Q: Which surface of the target does this binder cover?

A: The target is a BON domain-containing protein from Candidatus Nitrosacidococcus, and the binder is a 65-residue minibinder that lays two helices against it. The covered surface is mostly helical and greasy. Near the start of the target's chain it offers L7, V11 and I14; further along come F105, I106, I109, W113, I120, A123 and L124. Lysines K110, K117 and K121 sit among them, so the surface is positively charged as well as oily. The structures, and every gain, loss or absence of change discussed here, are computed estimates rather than measurements. Whether any of these designs really binds is unknown.

Q: Here are the two chains, each numbered from its first residue.

Target: MNFCSTLLIYVLLIQNPTHALTNSQRTTPVIDHRAVEKAVETAIRNDPILDKNIHIQITNYGHTLLLTGEAANELLKERIFNIAKTTPSIEVIYDEIAVIPPITFINRIKDTWLTQKINIKMALQKEIDLSQVRIITARRIVYLFGFLTPQESKLMITLISHTRGVHKIVKILDI

Starting design: EDSEEKAFAIFLIAVFAYILKMLLEKMKKSKSPEDRKEVKEVYKEFKEDFKEEFKKILESKLLSQ

Computed backbone of the complex, before any changes:
Amino acid sequence: MNFCSTLLIYVLLIQNPTHALTNSQRTTPVIDHRAVEKAVETAIRNDPILDKNIHIQITNYGHTLLLTGEAANELLKERIFNIAKTTPSIEVIYDEIAVIPPITFINRIKDTWLTQKINIKMALQKEIDLSQVRIITARRIVYLFGFLTPQESKLMITLISHTRGVHKIVKILDI
Amino acid sequence: EDSEEKAFAIFLIAVFAYILKMLLEKMKKSKSPEDRKEVKEVYKEFKEDFKEEFKKILESKLLSQ
Repeated sequence: MNFCSTLLIYVLLIQNPTHALTNSQRTTPVIDHRAVEKAVETAIRNDPILDKNIHIQITNYGHTLLLTGEAANELLKERIFNIAKTTPSIEVIYDEIAVIPPITFINRIKDTWLTQKINIKMALQKEIDLSQVRIITARRIVYLFGFLTPQESKLMITLISHTRGVHKIVKILDI
Repeated sequence: EDSEEKAFAIFLIAVFAYILKMLLEKMKKSKSPEDRKEVKEVYKEFKEDFKEEFKKILESKLLSQ
């Protein structure tokens, strides 16, 4: 059982508004993003070459995929991209996988803590509509994946940049 | 509003408790003084960060009245 799965289960049990706003408020047209994400994850898990030396998150928003995490070399990164490329209904792929060895257990815990701090801060802000954006953290880089107004974007970047542990903020699908 | 802030505070406590449990398990399994020192330093960072974030939630709750 990995830490991300355990935290998600725990959040659901206590009715966490942050989880509901960032993970379950996926109002995309006709595309079941969890089904898409799971299909790609399963294909990666079933690939015998990708069994080790990767740590990957797959995030779907509409017809776009965001690939984050680590792959030990370029061959593994390219193989993951090719699997993702075969996904029906996906038109664009943002490949943000770093070519480095997967991060340690301690650093994965740090990323989990950082993610939850950010989710709480965002959920407390009434000026931000979190239904239109997903927030992903990898190696202290915070990805804003979705569509934000200029005002929402500015507020989110300001709040996230003042969060202890954040190294960089990247906007994906900035329209 | 008030019940929403209580939920966030409870969630923060739960996340910290979960992380503390994982750090304690890592400490028990650590074989070298260097590994144990790293876990202790991470715990201190999380403890201070948790205190800071929890205080912010309480201050928000007071100001929201």

In the start, helix 1 of the binder places F8, F11, L12, V15, Y18, I19 and M22 on the target, while helix 2 contributes V42, F46, D49, F50 and E53. Take helix 1 first. What does F16H do?

A: It is predicted to be deleterious, so the start remains the running best. F16 has only a slight contact with the target's W113, and H16 has no lasting contact at all. The binder's modelled placement also shifts, and F11 loses the target's V11. Histidine is more polar than phenylalanine, which probably suits this oily neighborhood less well.

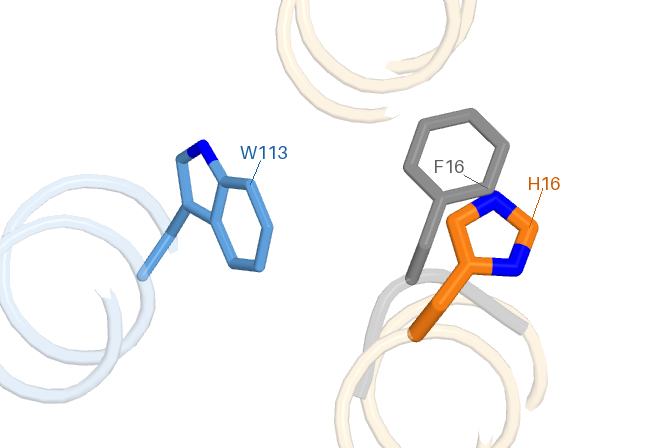
Close-up of F16H near the target's W113, with the old side chain in gray, the new one in orange and the target in blue. The close-ups each come from a single predicted structure, whose polar contacts are dashed; some don't hold up in repeat predictions, and the text doesn't count them.

Q: F8 lies near the start of helix 1, against the target's A123 and L124. What about F8L?

A: Predicted neutral; the running best is unchanged. L8 keeps both of those contacts. Leucine is smaller and lacks the aromatic ring, but it is still greasy, and that is probably what A123 and L124 respond to.

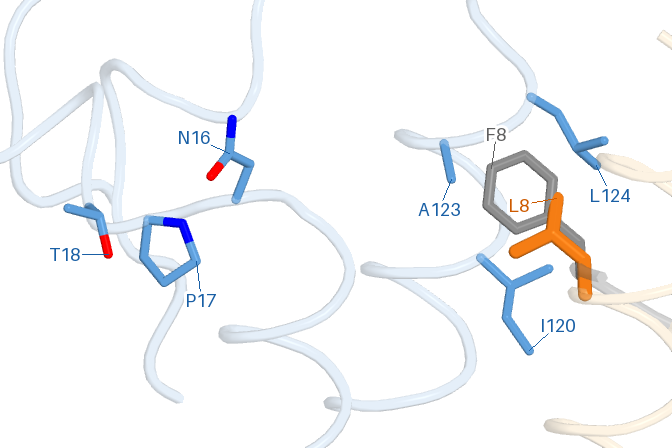
Close-up of F8L beside target residues I120, A123 and L124.

Q: L12, also in helix 1, rests on the target's W113 and I120. How does L12T fare?

A: It scores below the running best, which stays in place. T12 still reaches W113 and I120, and even adds a hydrogen bond to the target's Q116. Yet the placement shifts, with F8 losing L124 and F11 losing V11. Those losses may outweigh the new bond, though the contacts don't prove it.

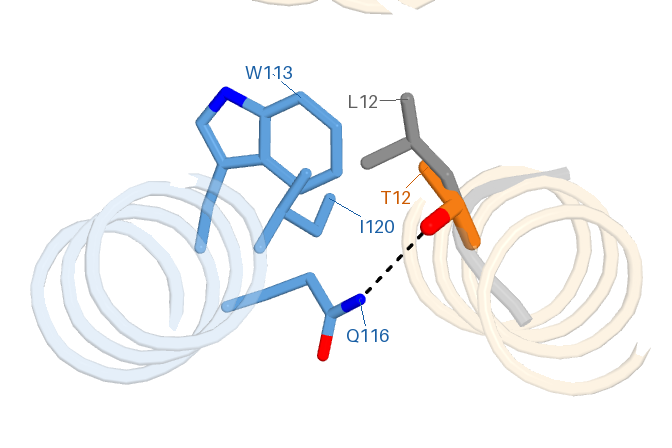
Close-up of L12T with target residues W113, Q116 and I120.

Q: Further along helix 1, Y18 touches the target's F3 and L7. Does Y18M matter?

A: Hardly: the mutant is predicted to be neutral, and the running best carries on as it was. M18 makes no lasting contact with the target, so F3 and L7 lose this partner. The likely reading is that Y18's contacts contribute little to the predicted affinity.

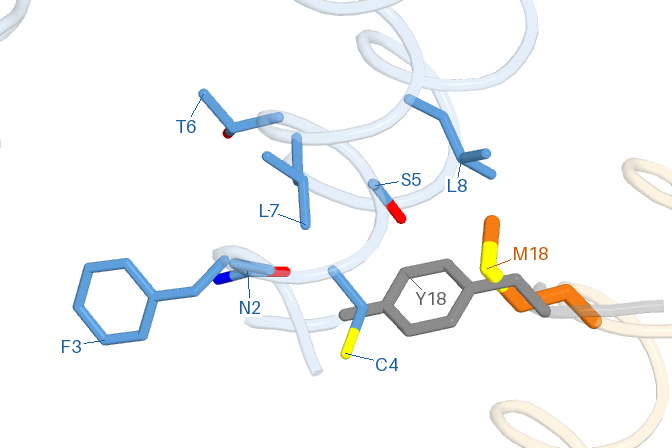
Close-up of Y18M near target residues F3 and L7.

Q: F11 spans the target's V11, I14 and I120. What if the side chain is removed altogether, with F11G?

A: Surprisingly, no real change is predicted, and the edit is not carried forward. G11 has only faint contact with the target's Y10 and I120. Other binder residues make new contacts: F16 settles on W113, F8 reaches K121, and E4 forms a salt bridge with K126. These may compensate for the missing ring, although F8 loses A123 and L12 loses I120.

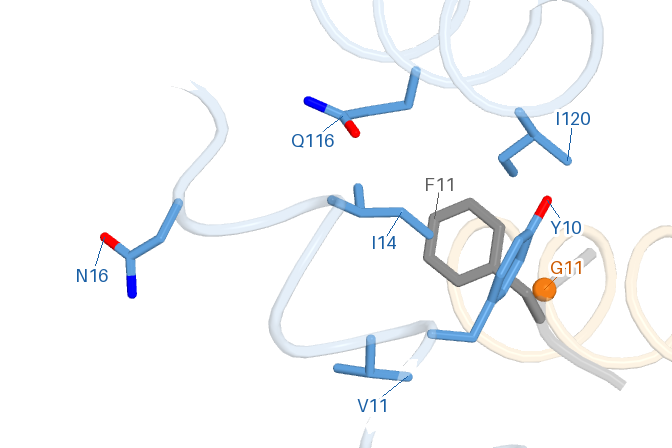
Close-up of F11G with target residues V11, I14 and I120.

Q: Now helix 2. I57 sits near its far end, just brushing the target's I120. What does I57Y do?

A: It is expected to reduce affinity, so the running best stands. Y57 loses even that light touch, the binder shifts, and F11 comes away from the target's V11. Tyrosine is bulkier and more polar than isoleucine, and may simply be hard to accommodate here.

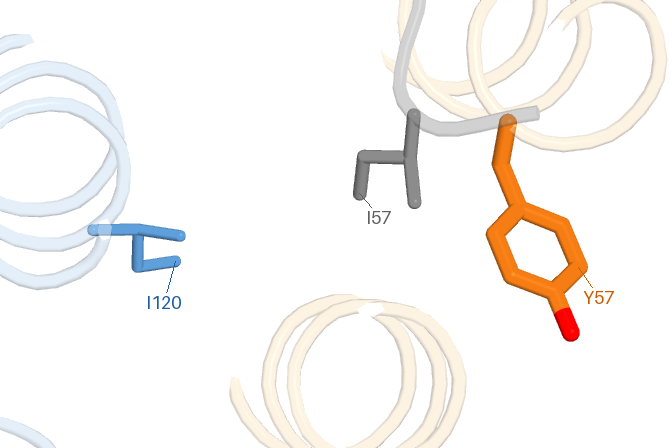
Close-up of I57Y near the target's I120.

Q: E53 is on helix 2, lying against the target's K117 and pairing its negative charge with K121. What happens with E53L?

A: The prediction is neutral, leaving the running best alone. L53 gives up the salt bridge but spreads over W113, K117, I120 and K121. Meanwhile K26 loses F105 and F50 loses W113 as the placement shifts. A plausible account is that greasy contact roughly pays for the lost charge pairing.

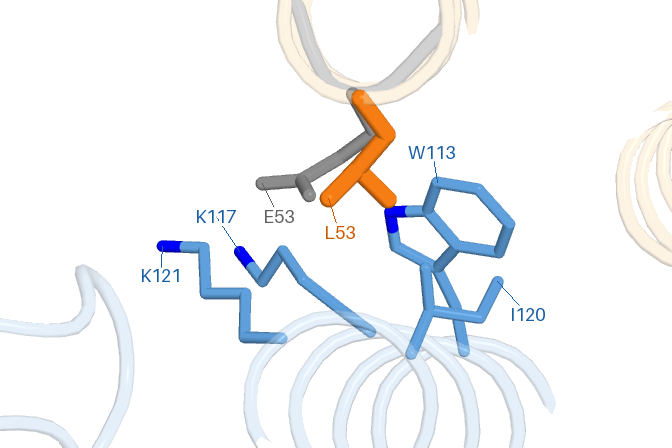
Close-up of E53L, with the old binder laid onto the new pose, near target residues W113, K117, I120 and K121.

Q: D49, one turn earlier on helix 2, does several jobs: a hydrogen bond to the target's W113, contact with K117, and salt bridges with K117 and R164. Suppose it becomes D49N?

A: A large predicted loss; the mutant is dropped. With N49, the modelling no longer places the binder on the target with any confidence, so there are no reliable new contacts to describe. Asparagine is close to aspartate in size but has no negative charge. Losing the charge that pairs with K117 and R164 is therefore the likeliest cause.

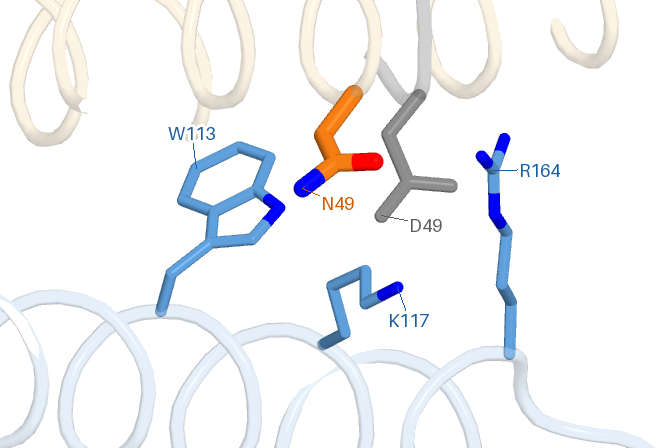
Close-up of D49N with target residues W113, K117 and R164.

Q: V42 lies toward the start of helix 2, against the target's I106 and K110. And V42T?

A: This one scores above the running best and replaces it. T42 keeps I106 but lets go of K110. The binder shifts a little, D49 gains contact with W113, and F11 loses V11. Threonine is nearly valine's size but more polar, which may suit a spot beside a lysine; the contacts alone don't account for the gain.

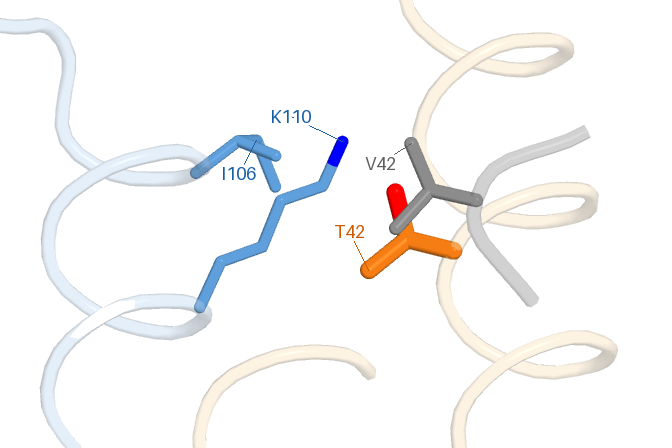
Close-up of V42T near target residues I106 and K110.

Q: With T42 in place, two edits come together: E5R on helix 1, where E5 has no lasting contact with the target, and F46K on helix 2, where F46 rests on I109, K110 and W113. What is the result?

A: The pair is predicted to be beneficial, and the double mutant becomes the running best. R5 still finds no lasting partner. K46 gives up I109 but stays against K110 and W113, where lysine's long carbon chain can plausibly lie along the tryptophan. Being near another lysine is no obvious advantage. Elsewhere F8 gains I120, I19 gains T112 and K26 gains I106. Since the edits were made together, neither can claim the credit.

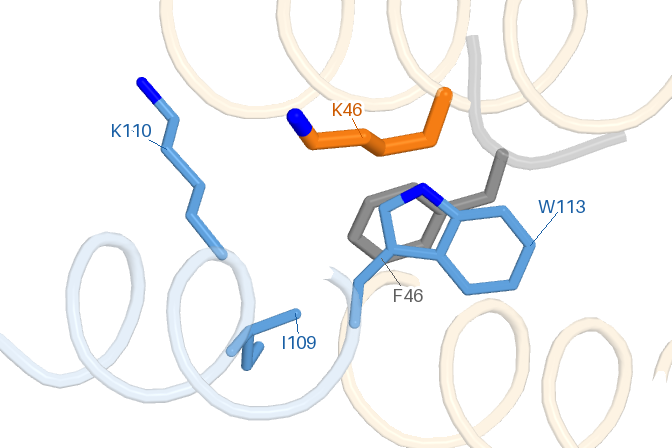
Close-up of F46K with target residues I109, K110 and W113.

Q: F11G was neutral on the start. F11 again covers the target's V11, I14 and I120 in the current running best. Is the result the same there?

A: No, here it is predicted to be deleterious, and F11 stays. G11 has only a weak touch on I14 and I120. This time no new contacts appear elsewhere, while K26 loses I106 and I57 loses I120. Without compensation, the missing greasy surface probably counts for more.

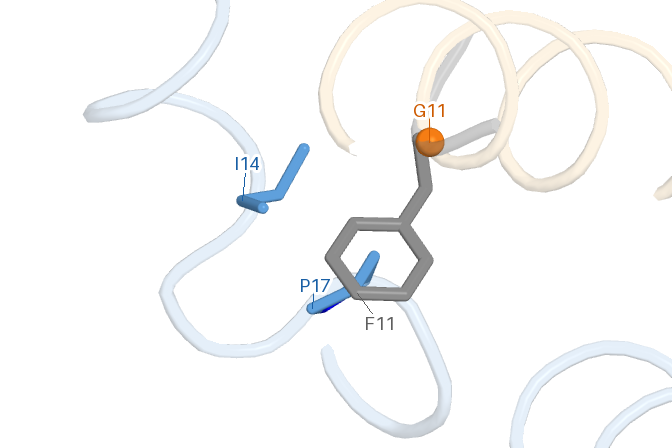
Close-up of F11G, with the old binder laid onto the new pose, near target residues I14 and P17.

Q: Another pair: R5E, which restores the original acid on helix 1, and F50Y on helix 2, where F50 sits against the target's W113. What then?

A: Together they bring a large predicted loss, so neither is kept. Position 5 has no lasting contact before or after, and Y50 still lies on W113. The change shows up on helix 1: F16 picks up Q116, K117 and I120, while F8 loses I120 and L124 and F11 loses I120. Tyrosine adds a polar hydroxyl to an oily contact, which might hurt, but the pairing leaves the blame undivided.

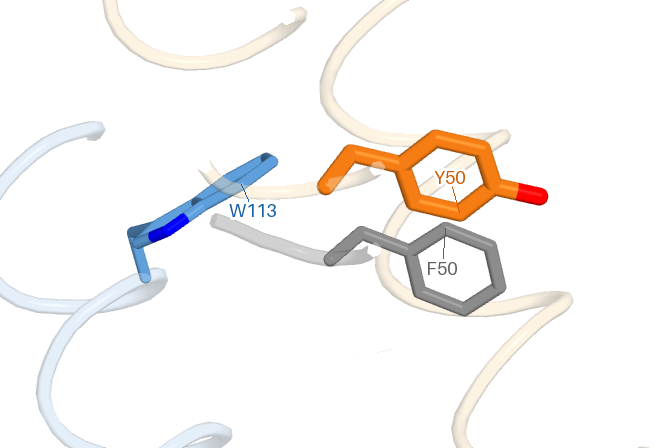
Close-up of F50Y near the target's W113.

Q: M22, on helix 1, rests on the target's F105 and I109. How does M22Y do?

A: Far below the running best, which is retained. Oddly, Y22 keeps both contacts. The recorded losses are modest: I19 leaves T112 and K26 leaves I106. Tyrosine is more rigid than methionine and carries a hydroxyl, so it may fit this greasy spot poorly, but the contacts don't explain so large a drop.

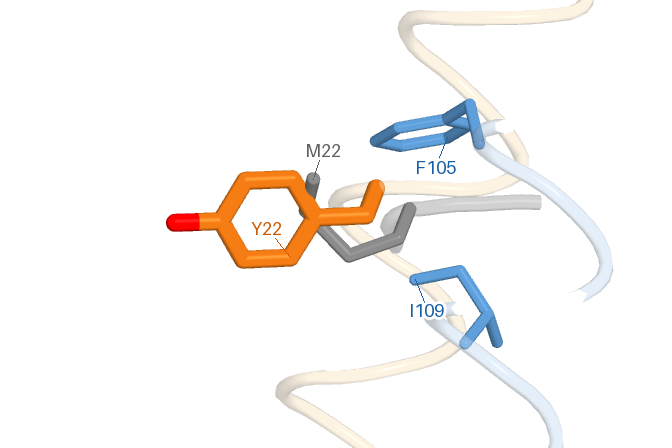
Close-up of M22Y with target residues F105 and I109.

Q: I10 is on helix 1 but has no lasting contact with the target. Does I10M change anything?

A: The prediction is neutral, and I10 remains. M10 has no lasting target contact either. One greasy side chain replaces another away from the main contacts, so little change is unsurprising.

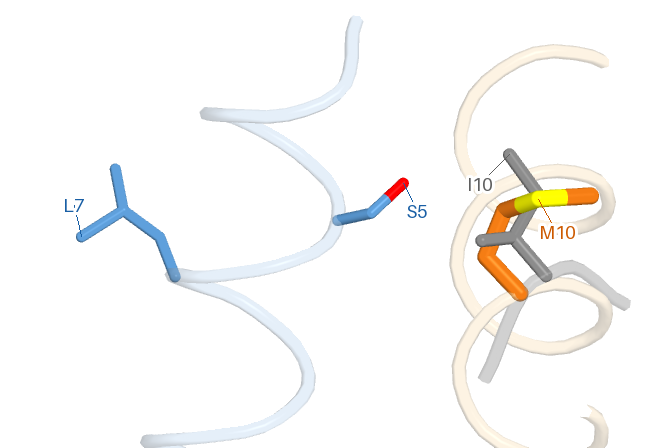
Close-up of I10M near target residues S5 and L7.

Q: F16 now lies against the target's W113. Is F16L gentler than the histidine tried earlier?

A: Yes, it comes out level with the running best, though it isn't adopted. L16 touches W113, Q116 and I120. The binder shifts: R5 reaches K126 and L12 reaches N119, but F8 loses I120 and L124, and F11 loses I120. Leucine stays greasy where histidine does not, which fits both results at this position.

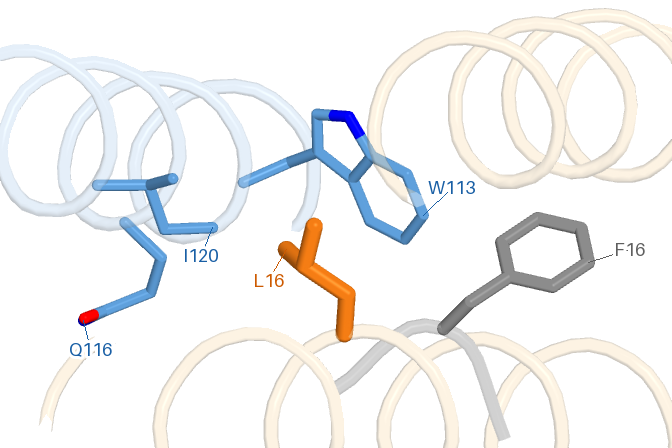
Close-up of F16L with target residues W113, Q116 and I120.

Q: F8 now covers the target's I120, A123 and L124. What of F8Y?

A: No meaningful difference is predicted, so F8 is kept. Y8 holds all three contacts. It seems the added hydroxyl is tolerated as long as the ring can still cover this patch.

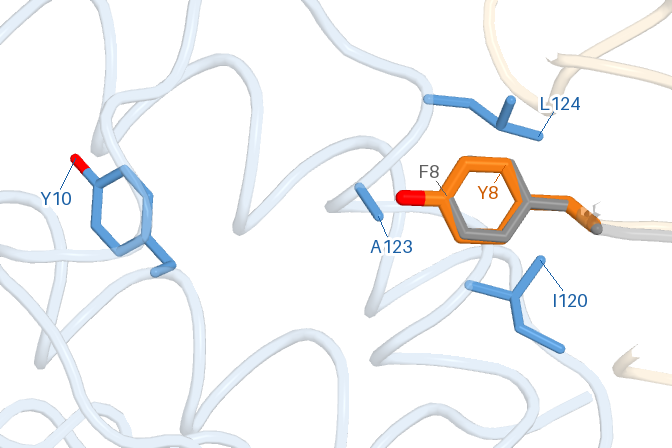
Close-up of F8Y beside target residues Y10, I120, A123 and L124.

Q: Two more helix 1 edits are paired, S3L and I10V, both at positions without lasting target contact. What do they do?

A: Jointly they are predicted to be neutral, and the running best is unchanged. Neither L3 nor V10 gains a lasting partner. The one recorded difference is that I57 loses I120. Distance from the main contacts probably explains the small effect, although opposing effects of the two edits can't be excluded.

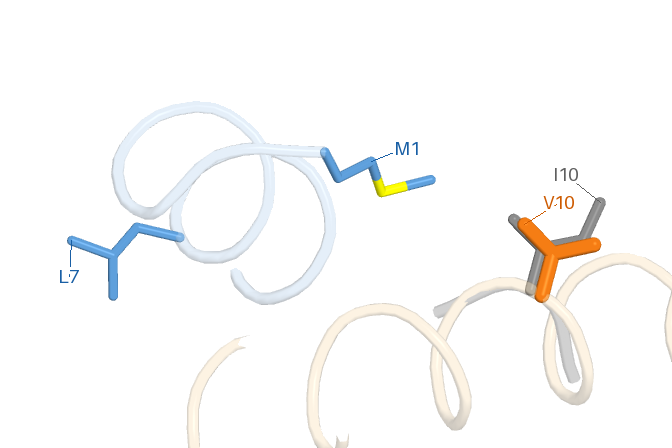
Close-up of I10V near target residues M1 and L7.

Q: Next, K26M near the end of helix 1, where K26 touches the target's F105 and I106, joined with I57V on helix 2, where I57 meets I120 and L124. Is that an improvement?

A: It is expected to reduce affinity, so both edits are discarded. M26 keeps F105 but loses I106, and V57 is left with a faint touch on I120. F8 also loses I120 and L124 as the binder shifts. Valine is shorter than isoleucine, which may explain its weaker reach, but the overall loss can't be assigned to either edit.

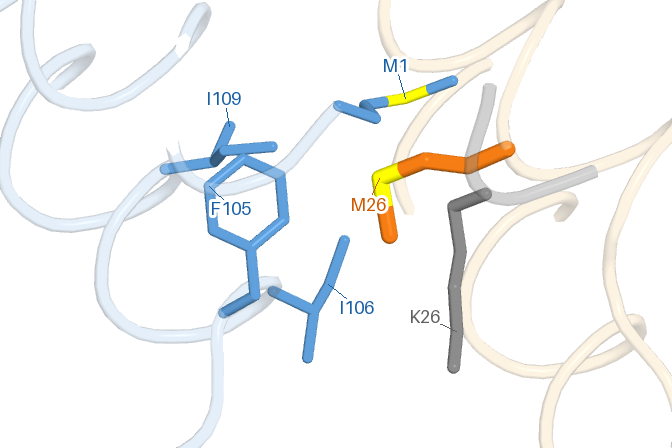
Close-up of K26M, with the old binder laid onto the new pose, near target residues F105, I106 and I109.

Q: L12 still sits on the target's W113 and I120. What does L12S do on this running best?

A: It is predicted to enhance affinity and becomes the new running best. S12 leaves W113, keeps I120, and both touches and hydrogen-bonds the target's Q116. The placement shifts too: R5 now hydrogen-bonds to the backbone of A123 and lies against K126, while F8 trades I120 and L124 for L130. Threonine also bonded to Q116 and yet scored lower on the start, so that bond can't be the whole story. The different background or the new placement may matter.

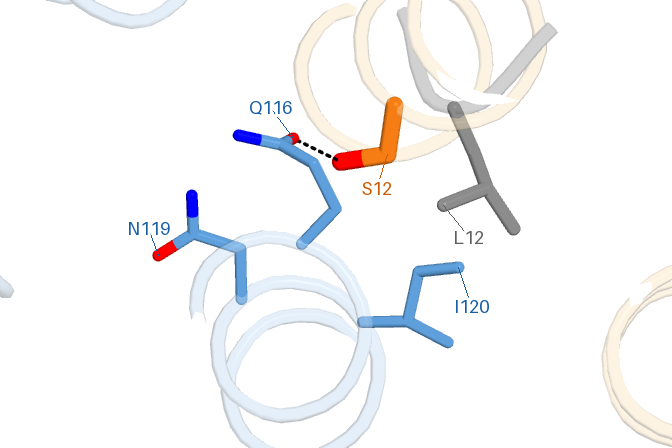
Close-up of L12S, with the old binder laid onto the new pose, near target residues Q116, N119 and I120.

Q: Which design is best overall, then?

A: The L12S mutant, which carries E5R, L12S, V42T and F46K relative to the start. It is predicted to be far better than the start, with a confidently modelled interface.

Final design: EDSERKAFAIFSIAVFAYILKMLLEKMKKSKSPEDRKEVKETYKEKKEDFKEEFKKILESKLLSQ

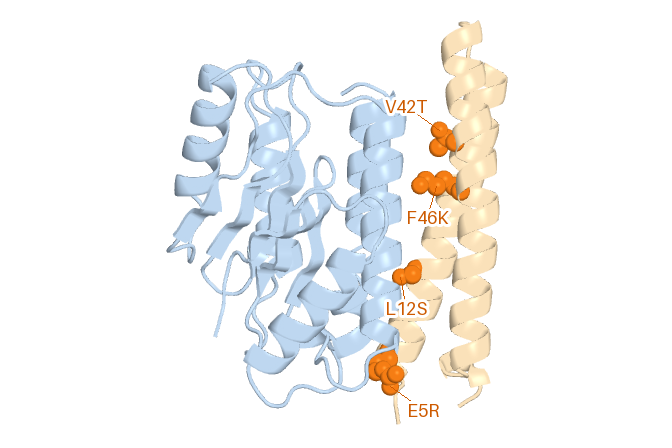
The whole final complex, with the target in pale blue, the binder in pale orange and the side chains that differ from the start as orange spheres.

Q: What does this target want from a binder?

A: Above all, the predictions favor a negative charge at position 49, facing the target's K117 and W113; losing it alone is very costly. Along helix 1 they favor greasy side chains. Position 8 accepts phenylalanine, leucine or tyrosine, and position 16 accepts phenylalanine or leucine but not histidine. F11 is worth keeping, since glycine is neutral at first but harmful later. M22 should not become tyrosine.

On helix 2, threonine is favored at 42 and isoleucine at 57, where tyrosine scores lower; valine there was tried only alongside K26M. Keeping F50 on W113 is prudent, though F50Y was tested only with R5E. Lysine at 46 and arginine at 5 arrived together, so their separate value is open. Serine at 12 helps in the later background, whereas threonine hurt in the start. Positions 10, 18 and 53 look forgiving of the greasy replacements tried.

The main things to avoid are removing the acid at 49, putting polar or bulky side chains into oily contacts without testing them, and assuming that a preserved contact means preserved affinity.